A phenylalanine on a helix of the target, the Rap1a immunity protein domain-containing protein from Leisingera sp. ANG-M7, lay in the middle of the site addressed by a 73-residue helical minibinder. All structures and binding effects described here were computed, and would have to be confirmed by experiment.

Target sequence: MIAAALITACSSAAHANNLTGNDLHRMCNQHEGSDLLNSACAFWVIGAWEGMKWGAASVLFVANEGGSAAQINQDVNLILGTCAPESATWEQQTDVFAKYLADHPETRHDSARSLLLASGREAFPCGGTN

Starting binder sequence: SEEEEIEELKEEIRELKAELEPYIRRFGPEDVDVLAAQRHYFELAMDTDDLEALRLAVQLFEVALEDYKEKSQ

Folding the sequences together gives this model.
């Protein structure tokens, strides 16, 4: 008999990142009044946005010699390509994502994070035209 | 058994939440949407015996923990 201390943390982390638009559509749009699924949707969306914004901010801290938190947040939005107003709530951004999933069934096989980013870019594009 | 798997999943979720909460308090708003959403979802997850719902909850807490660990680097 072999007594082995197995460390398999990498396997668990790989499964955590496999969420697709189909998974989120089920949580966000097909919850049928379930508080559990609706809460799962909100929990994921908030965390995923924070994760993407922090990733971009980390790159900007390395690239910039200075700058205020406000300047970094503005630059983060430009890097991600989405410029939601500061008054847009997390509930509103969750609703934007849920609508994007409902409106784009042909994309739901793609990564949930990619679709979240796409939803923000569609709803809150960065860039003015005169 | 199904009952044993339910309890194992709930224990795993409790461990993940315990590990995650200090990260949220450090890097997220203390009394606002992130902490509130995590706590609310956790409470609902502990009240279900649905294995698929519990497996999803493990996955979502793992994703959140991974995201916050990247913030701390």
């Amino acid at each position: 008999m072999i007594a082995a201390a197995l460390i398999t943390a990498c396997s668990s982390a790989a499964h955590a990142n496999n969420l697709t638009g189909n998974d989120l559509h089920r949580m966000c749009n097909q919850h049928e009044g379930s508080d559990l699924l609706n809460s799962a949707c909100a929990f994921w969306v908030i965390g995923a946005w924070e994760g993407m914004k922090w990733g971009a901010a980390s790159v900007l801290f390395v690239a910039n010699e200075g700058g205020s938190a406000a300047q970094i947040n503005q630059d983060v939005n430009l890097i991600l390509g989405t410029c939601a107003p500061e008054s847009a709530t997390w509930e509103q951004q969750t609703d934007v994502f849920a609508k994007y999933l409902a409106d784009h069934p042909e994309t739901r096989h793609d990564s949930a994070r990619s679709l979240l980013l796409a939803s923000g870019r569609e709803a809150f594009p960065c860039g003015g035209t005169n | 058994s199904e009952e044993e798997e339910i309890e194992e999943l709930k224990e795993e979720i409790r461990e993940l939440k315990a590990e995650l909460e200090p990260y949220i308090r450090r890097f997220g708003p203390e009394d606002v949407d992130v902490l509130a959403a995590q706590r609310h979802y956790f409470e609902l997850a502990m009240d279900t015996d649905d294995l698929e719902a519990l497996r999803l909850a493990v996955q979502l807490f793992e994703v959140a923990l991974e995201d916050y660990k990247e913030k701390s680097q």

That phenylalanine, target F43, was surrounded by binder L20, Q38, Y41, L60, F61 and A64. To one side, binder Y41, L44 and T48 covered target L36; to the other, binder D67 and K71 formed salt bridges with target R113 and E50. Each variant was compared with the parent sequence, the best design at that point.

The predicted effect of L44H on binding was strongly detrimental. In the binder's second helix, L44 had rested against target D35 and L36, whereas the variant could not be placed reliably on the target. Losing a nonpolar contact may have mattered in this parent, but no dependable structure was available to show it.

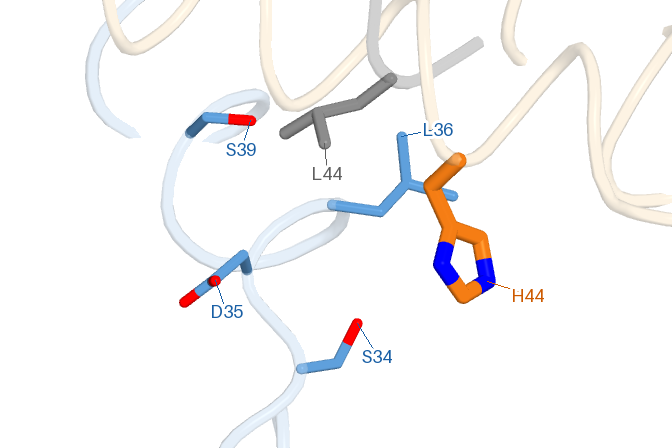
L44H near target D35 and L36, with the old side chain in gray, the new one in orange and target residues in blue. These views use one predicted model apiece and draw its polar contacts as dashes; a bond that most other predictions lack is treated as absent in the text.

Introduced into the third helix, A64F was a predicted improvement for binding. Alanine had touched only target F43, while phenylalanine also reached W44, G47 and A48. The ring probably filled space left open by the small target residues G47 and A48. Binder D33 also gained a hydrogen bond to target W90. This variant became the parent sequence.

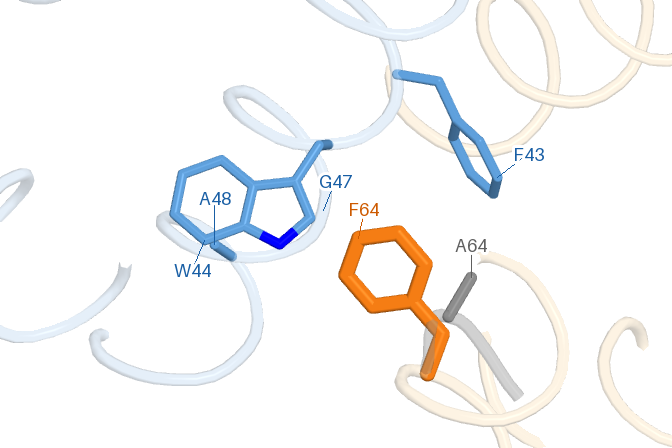
A64F with target F43, W44, G47 and A48.

The D67E variant showed essentially unchanged binding in the model. Both acids formed the salt bridge with target R113, which evidently accommodated the extra methylene. Binder K71 lost a hydrogen bond to the backbone of target G51, and the parent was retained.

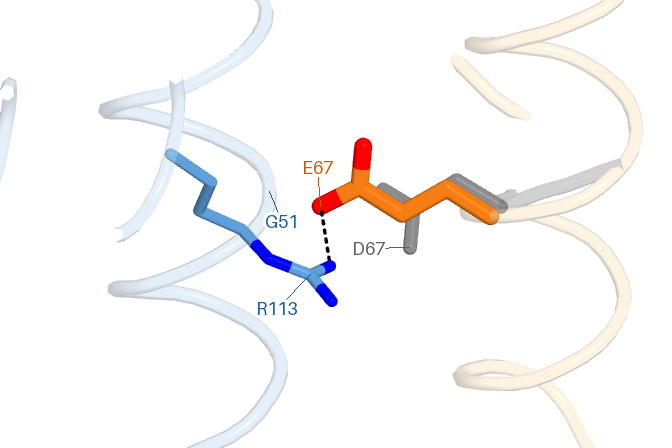
D67E with target G51 and R113.

F27M/D67E, within the binding region, was computed to disfavor binding strongly. Binder F27, in the first helix, had lain against target W54, and D67 had paired with R113; the variant yielded no trustworthy complex. Since D67E alone had been tolerated, the loss of the ring or the combination was implicated.

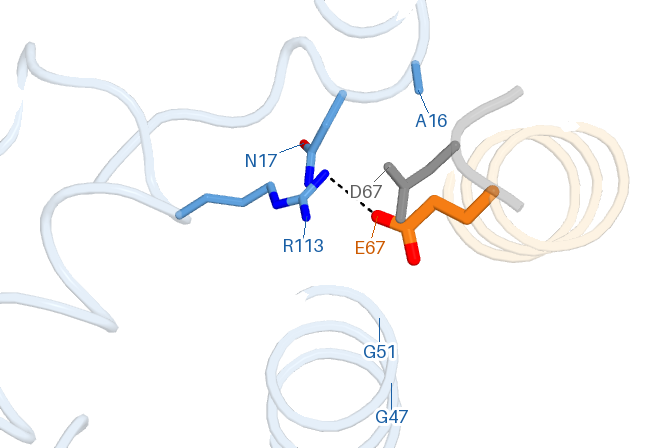
D67E, from F27M/D67E, with target N17, G51 and R113.

D33N/F64L was predicted to be sharply affinity-reducing. In the second helix, N33 lost the aspartate's hydrogen bond to target W90 and only grazed that residue. L64 kept target F43 but no longer reached W44, G47 or A48. A weaker hydrogen-bond acceptor and a poorer fit than the flat ring were both plausible causes, and could not be separated.

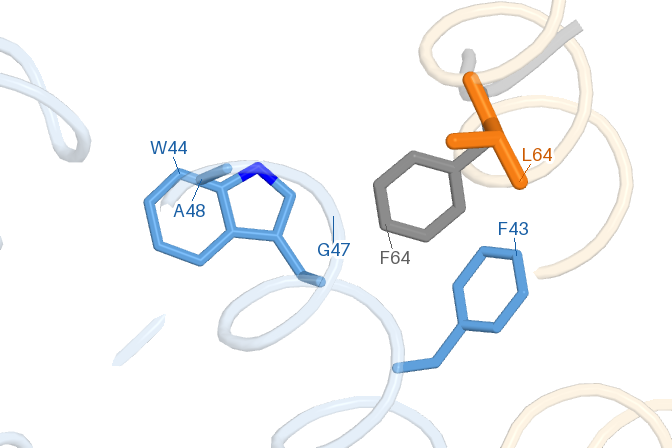
F64L, from D33N/F64L, with target F43, W44, G47 and A48.

With Y41F, recognition of the target was expected to continue unaltered. Either ring in this second-helix position covered target L36, S39, A40 and F43, so the hydroxyl appeared dispensable. A backbone hydrogen bond to S39 disappeared at no evident cost. The parent was kept.

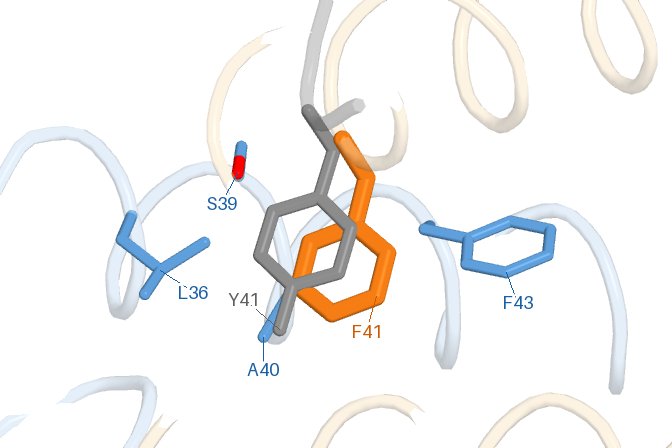
Y41F with target L36, S39, A40 and F43.

The computed effect of V34F/F64H on binding was favorable. Binder V34 had touched target I46 and E50, whereas F34 lay across F43, I46 and G47, a largely nonpolar surface suited to a ring. H64 gave up target A48 but kept F43, W44 and G47, and added a hydrogen bond to the F43 backbone. Binder Y68 also gained one to the backbone of target G51. Neither substitution was tested alone, so the credit belonged to the pair, which was carried forward in the new parent sequence.

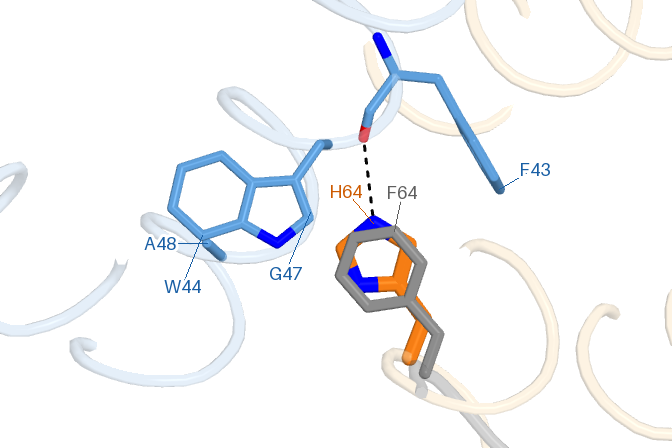
F64H, from V34F/F64H, with target F43, W44, G47 and A48.

Introduced into this parent, E62N was a neutral change for predicted binding. The glutamate in the third helix had made no lasting target contact, and asparagine merely brushed target A16, consistent with a peripheral position.

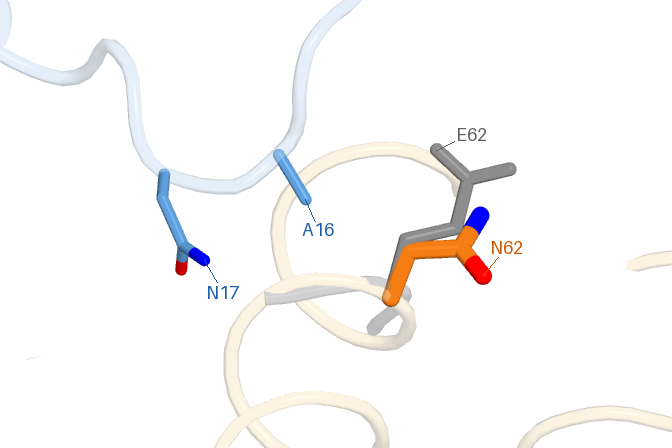
E62N with target A16 and N17.

The Y41N variant showed greatly reduced binding in the prediction. Asparagine formed hydrogen bonds with target S39 and the L36 backbone and still touched F43, but the ring's packing on L36, S39 and A40 was gone. Binder F27 and D33 also lost target W54 and W90, respectively. Given the tolerance of phenylalanine, new hydrogen bonds apparently could not replace a broad nonpolar face here.

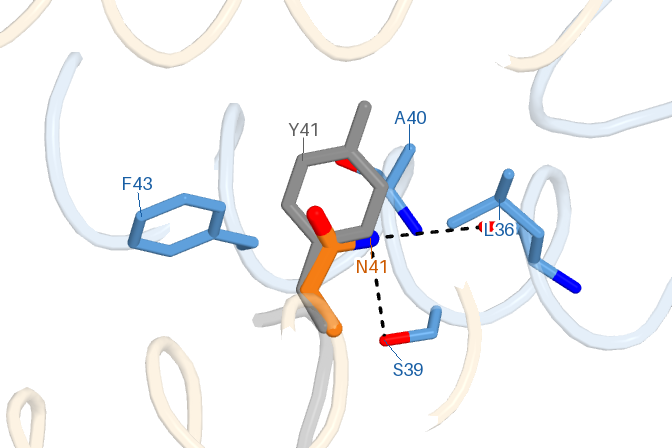
Y41N with target L36, S39, A40 and F43.

F27M on its own had a neutral influence on modelled binding. Methionine, flexible and nonpolar, preserved the contact with target W54, which binder Y68 now touched as well. The ring was therefore dispensable in this parent, and the contacts left the earlier result with F27M/D67E unexplained.

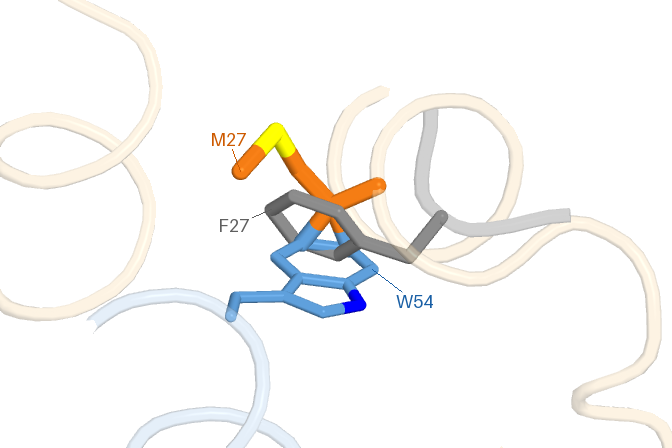
F27M with target W54.

Y41F, revisited in the current parent, was again predicted to be affinity-neutral. Phenylalanine reproduced the tyrosine's contacts with target L36, S39, A40 and F43, and binder A53 settled against L36.

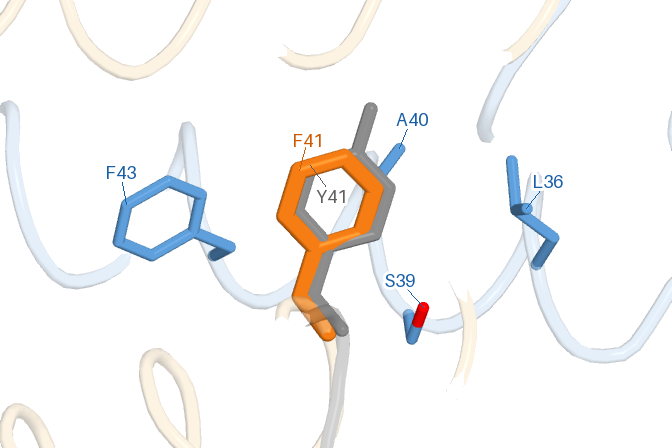
Y41F beside target L36, S39, A40 and F43.

With A53D, recognition of the target was expected to remain much the same. Alanine, early in the third helix, had scarcely reached target L36, while aspartate packed against it. A carboxylate offers little to a leucine, which may explain why closer contact brought no gain.

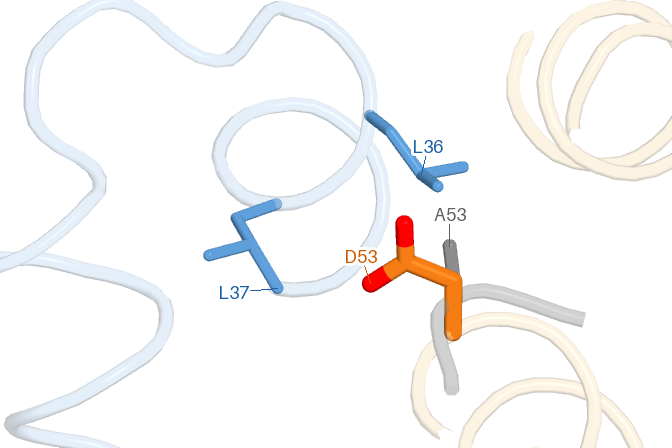
A53D with target L36 and L37.

The predicted effect of Q38A on binding was neutral. Like glutamine, alanine in this second-helix position touched target F43, suggesting that the amide contributed little. Elsewhere, binder E66 regained a hydrogen bond to target N17, while binder K71 approached the similarly charged target R113.

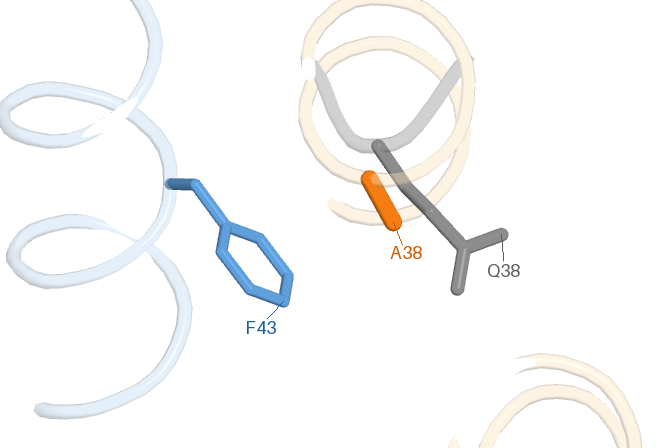
Q38A with target F43.

Introduced into the second helix, A45V likewise left computed binding about the same. Both side chains only skimmed target L36, so the added bulk found little to cover. The hydrogen bond from binder D33 to target W90 was lost without apparent penalty.

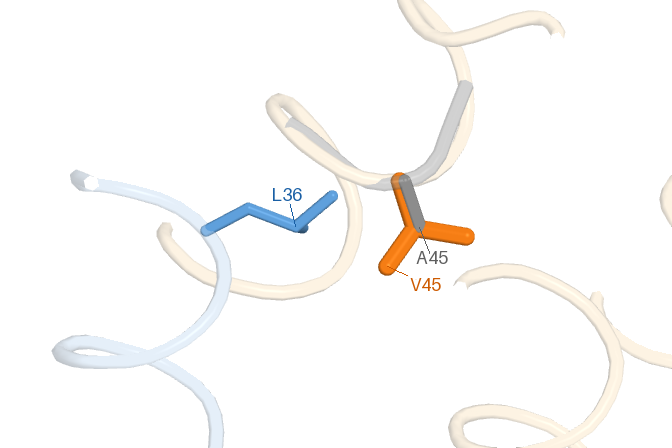
A45V with target L36.

The Y41F/V63I variant showed no real change in predicted binding. F41 kept the usual ring contacts. In the third helix, V63 had been at the fringe of target N17, W44 and R113, whereas the longer isoleucine packed against N17 and L19. Binder Q59 and L60 lost target L19 and M27, respectively, perhaps offsetting that gain.

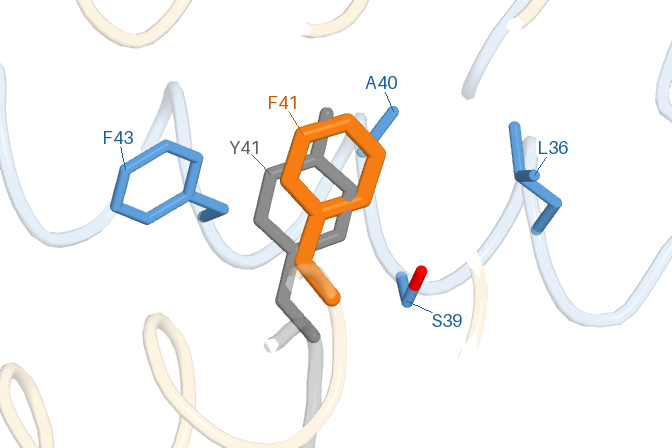
Y41F, from Y41F/V63I, with target L36, S39, A40 and F43.

Y41F/K71L had a neutral influence on modelled binding, with F41 again matching tyrosine. Near the binder's C-terminus, K71 had touched target G51 and G55 and donated a hydrogen bond to the G51 backbone. Leucine traded that bond and the G55 contact for packing on W54, seemingly an even exchange.

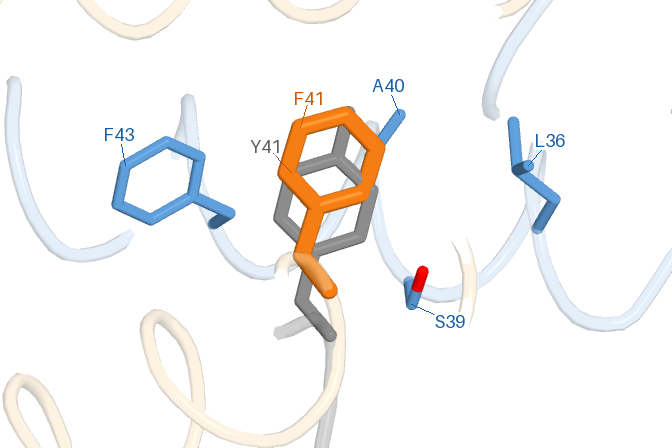
Y41F, from Y41F/K71L, with target L36, S39, A40 and F43.

L44H/K71L was computed to be affinity-neutral. L71 again lay against target G51 and W54, and H44 kept the leucine's contacts with target D35 and L36. This contrasted with L44H in the starting design. The substitutions at binder positions 34 and 64 may have anchored the complex enough to accommodate histidine, although a contribution from K71L could not be excluded.

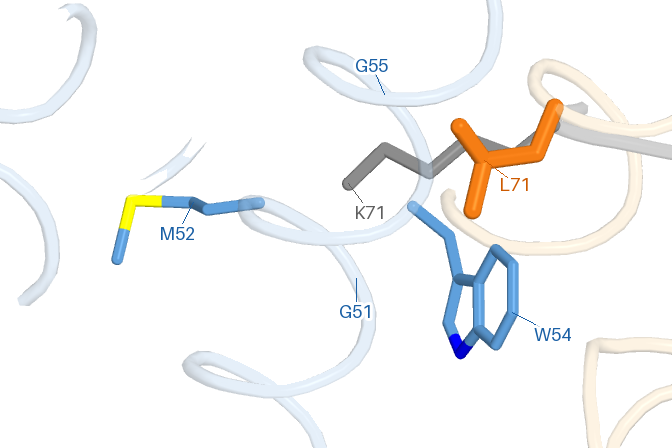
K71L, from L44H/K71L, with target G51, W54 and G55.

With K71D, recognition of the target was expected to persist largely unaltered. The short aspartate lost the lysine's hydrogen bond and hardly reached target G51, G55 and S58. Tolerance of both leucine and a reversed charge implied that this position carried little of the interface.

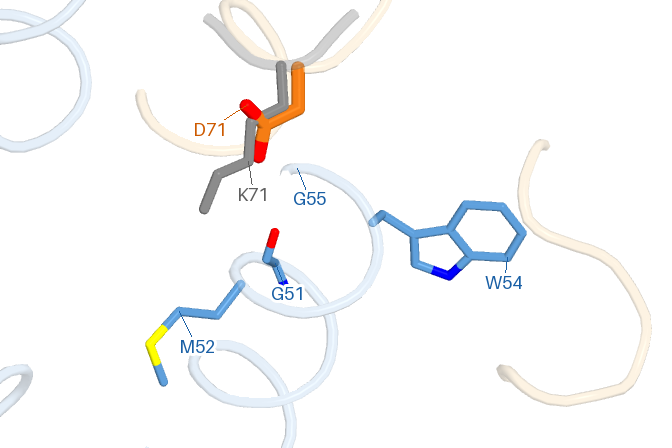
K71D with target G51, W54 and G55.

The predicted effect of T48L on binding was severely detrimental. T48, in the loop between the binder's second and third helices, had rested on target L36, and the variant had no credible bound arrangement. Leucine may have crowded this spot or disturbed the loop, but neither explanation could be checked.

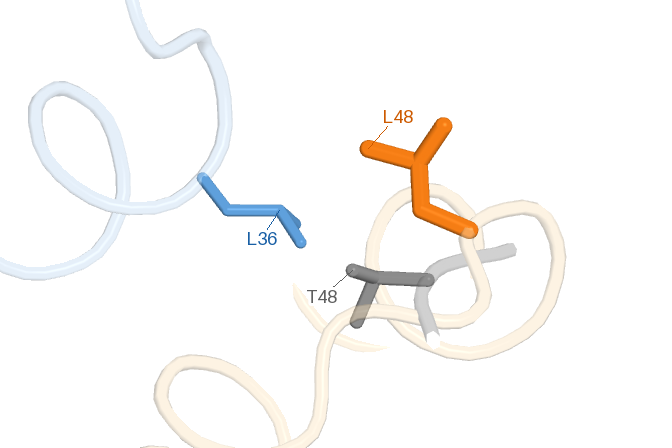
T48L with target L36.

The best design overall was thus the parent sequence obtained with V34F/F64H. It differed from the start by V34F/A64H, had a confidently modelled interface and was predicted to bind far better.

Final binder sequence: SEEEEIEELKEEIRELKAELEPYIRRFGPEDVDFLAAQRHYFELAMDTDDLEALRLAVQLFEVHLEDYKEKSQ

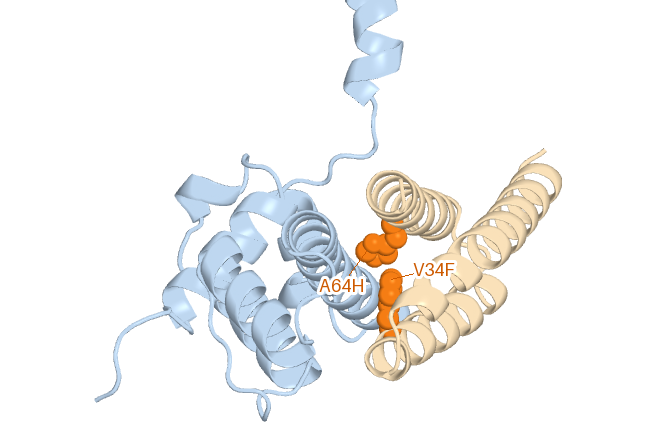
The final complex, with the target in pale blue, the binder in pale orange and side chains differing from the start as orange spheres.

Taken together, the predictions favored a binder that enclosed target F43 and covered the neighboring helical surface with rings. Binder position 64 favored phenylalanine over alanine against target F43, W44 and G47, and the best arrangement combined a hydrogen-bonding histidine there with phenylalanine at position 34, over target I46 and G47. Position 41 called for tyrosine or phenylalanine across target L36, S39 and A40. Binder L60 and F61, never varied, completed the nonpolar surround of F43.

Binder positions 38, 45, 53, 62, 63 and 71 tolerated the replacements tried, with no predicted gain. The predictions argued against asparagine at position 41, leucine at position 48, and the pairs D33N/F64L and F27M/D67E. Leucine remained the safer choice at position 44, where tolerance of histidine depended on the rest of the sequence.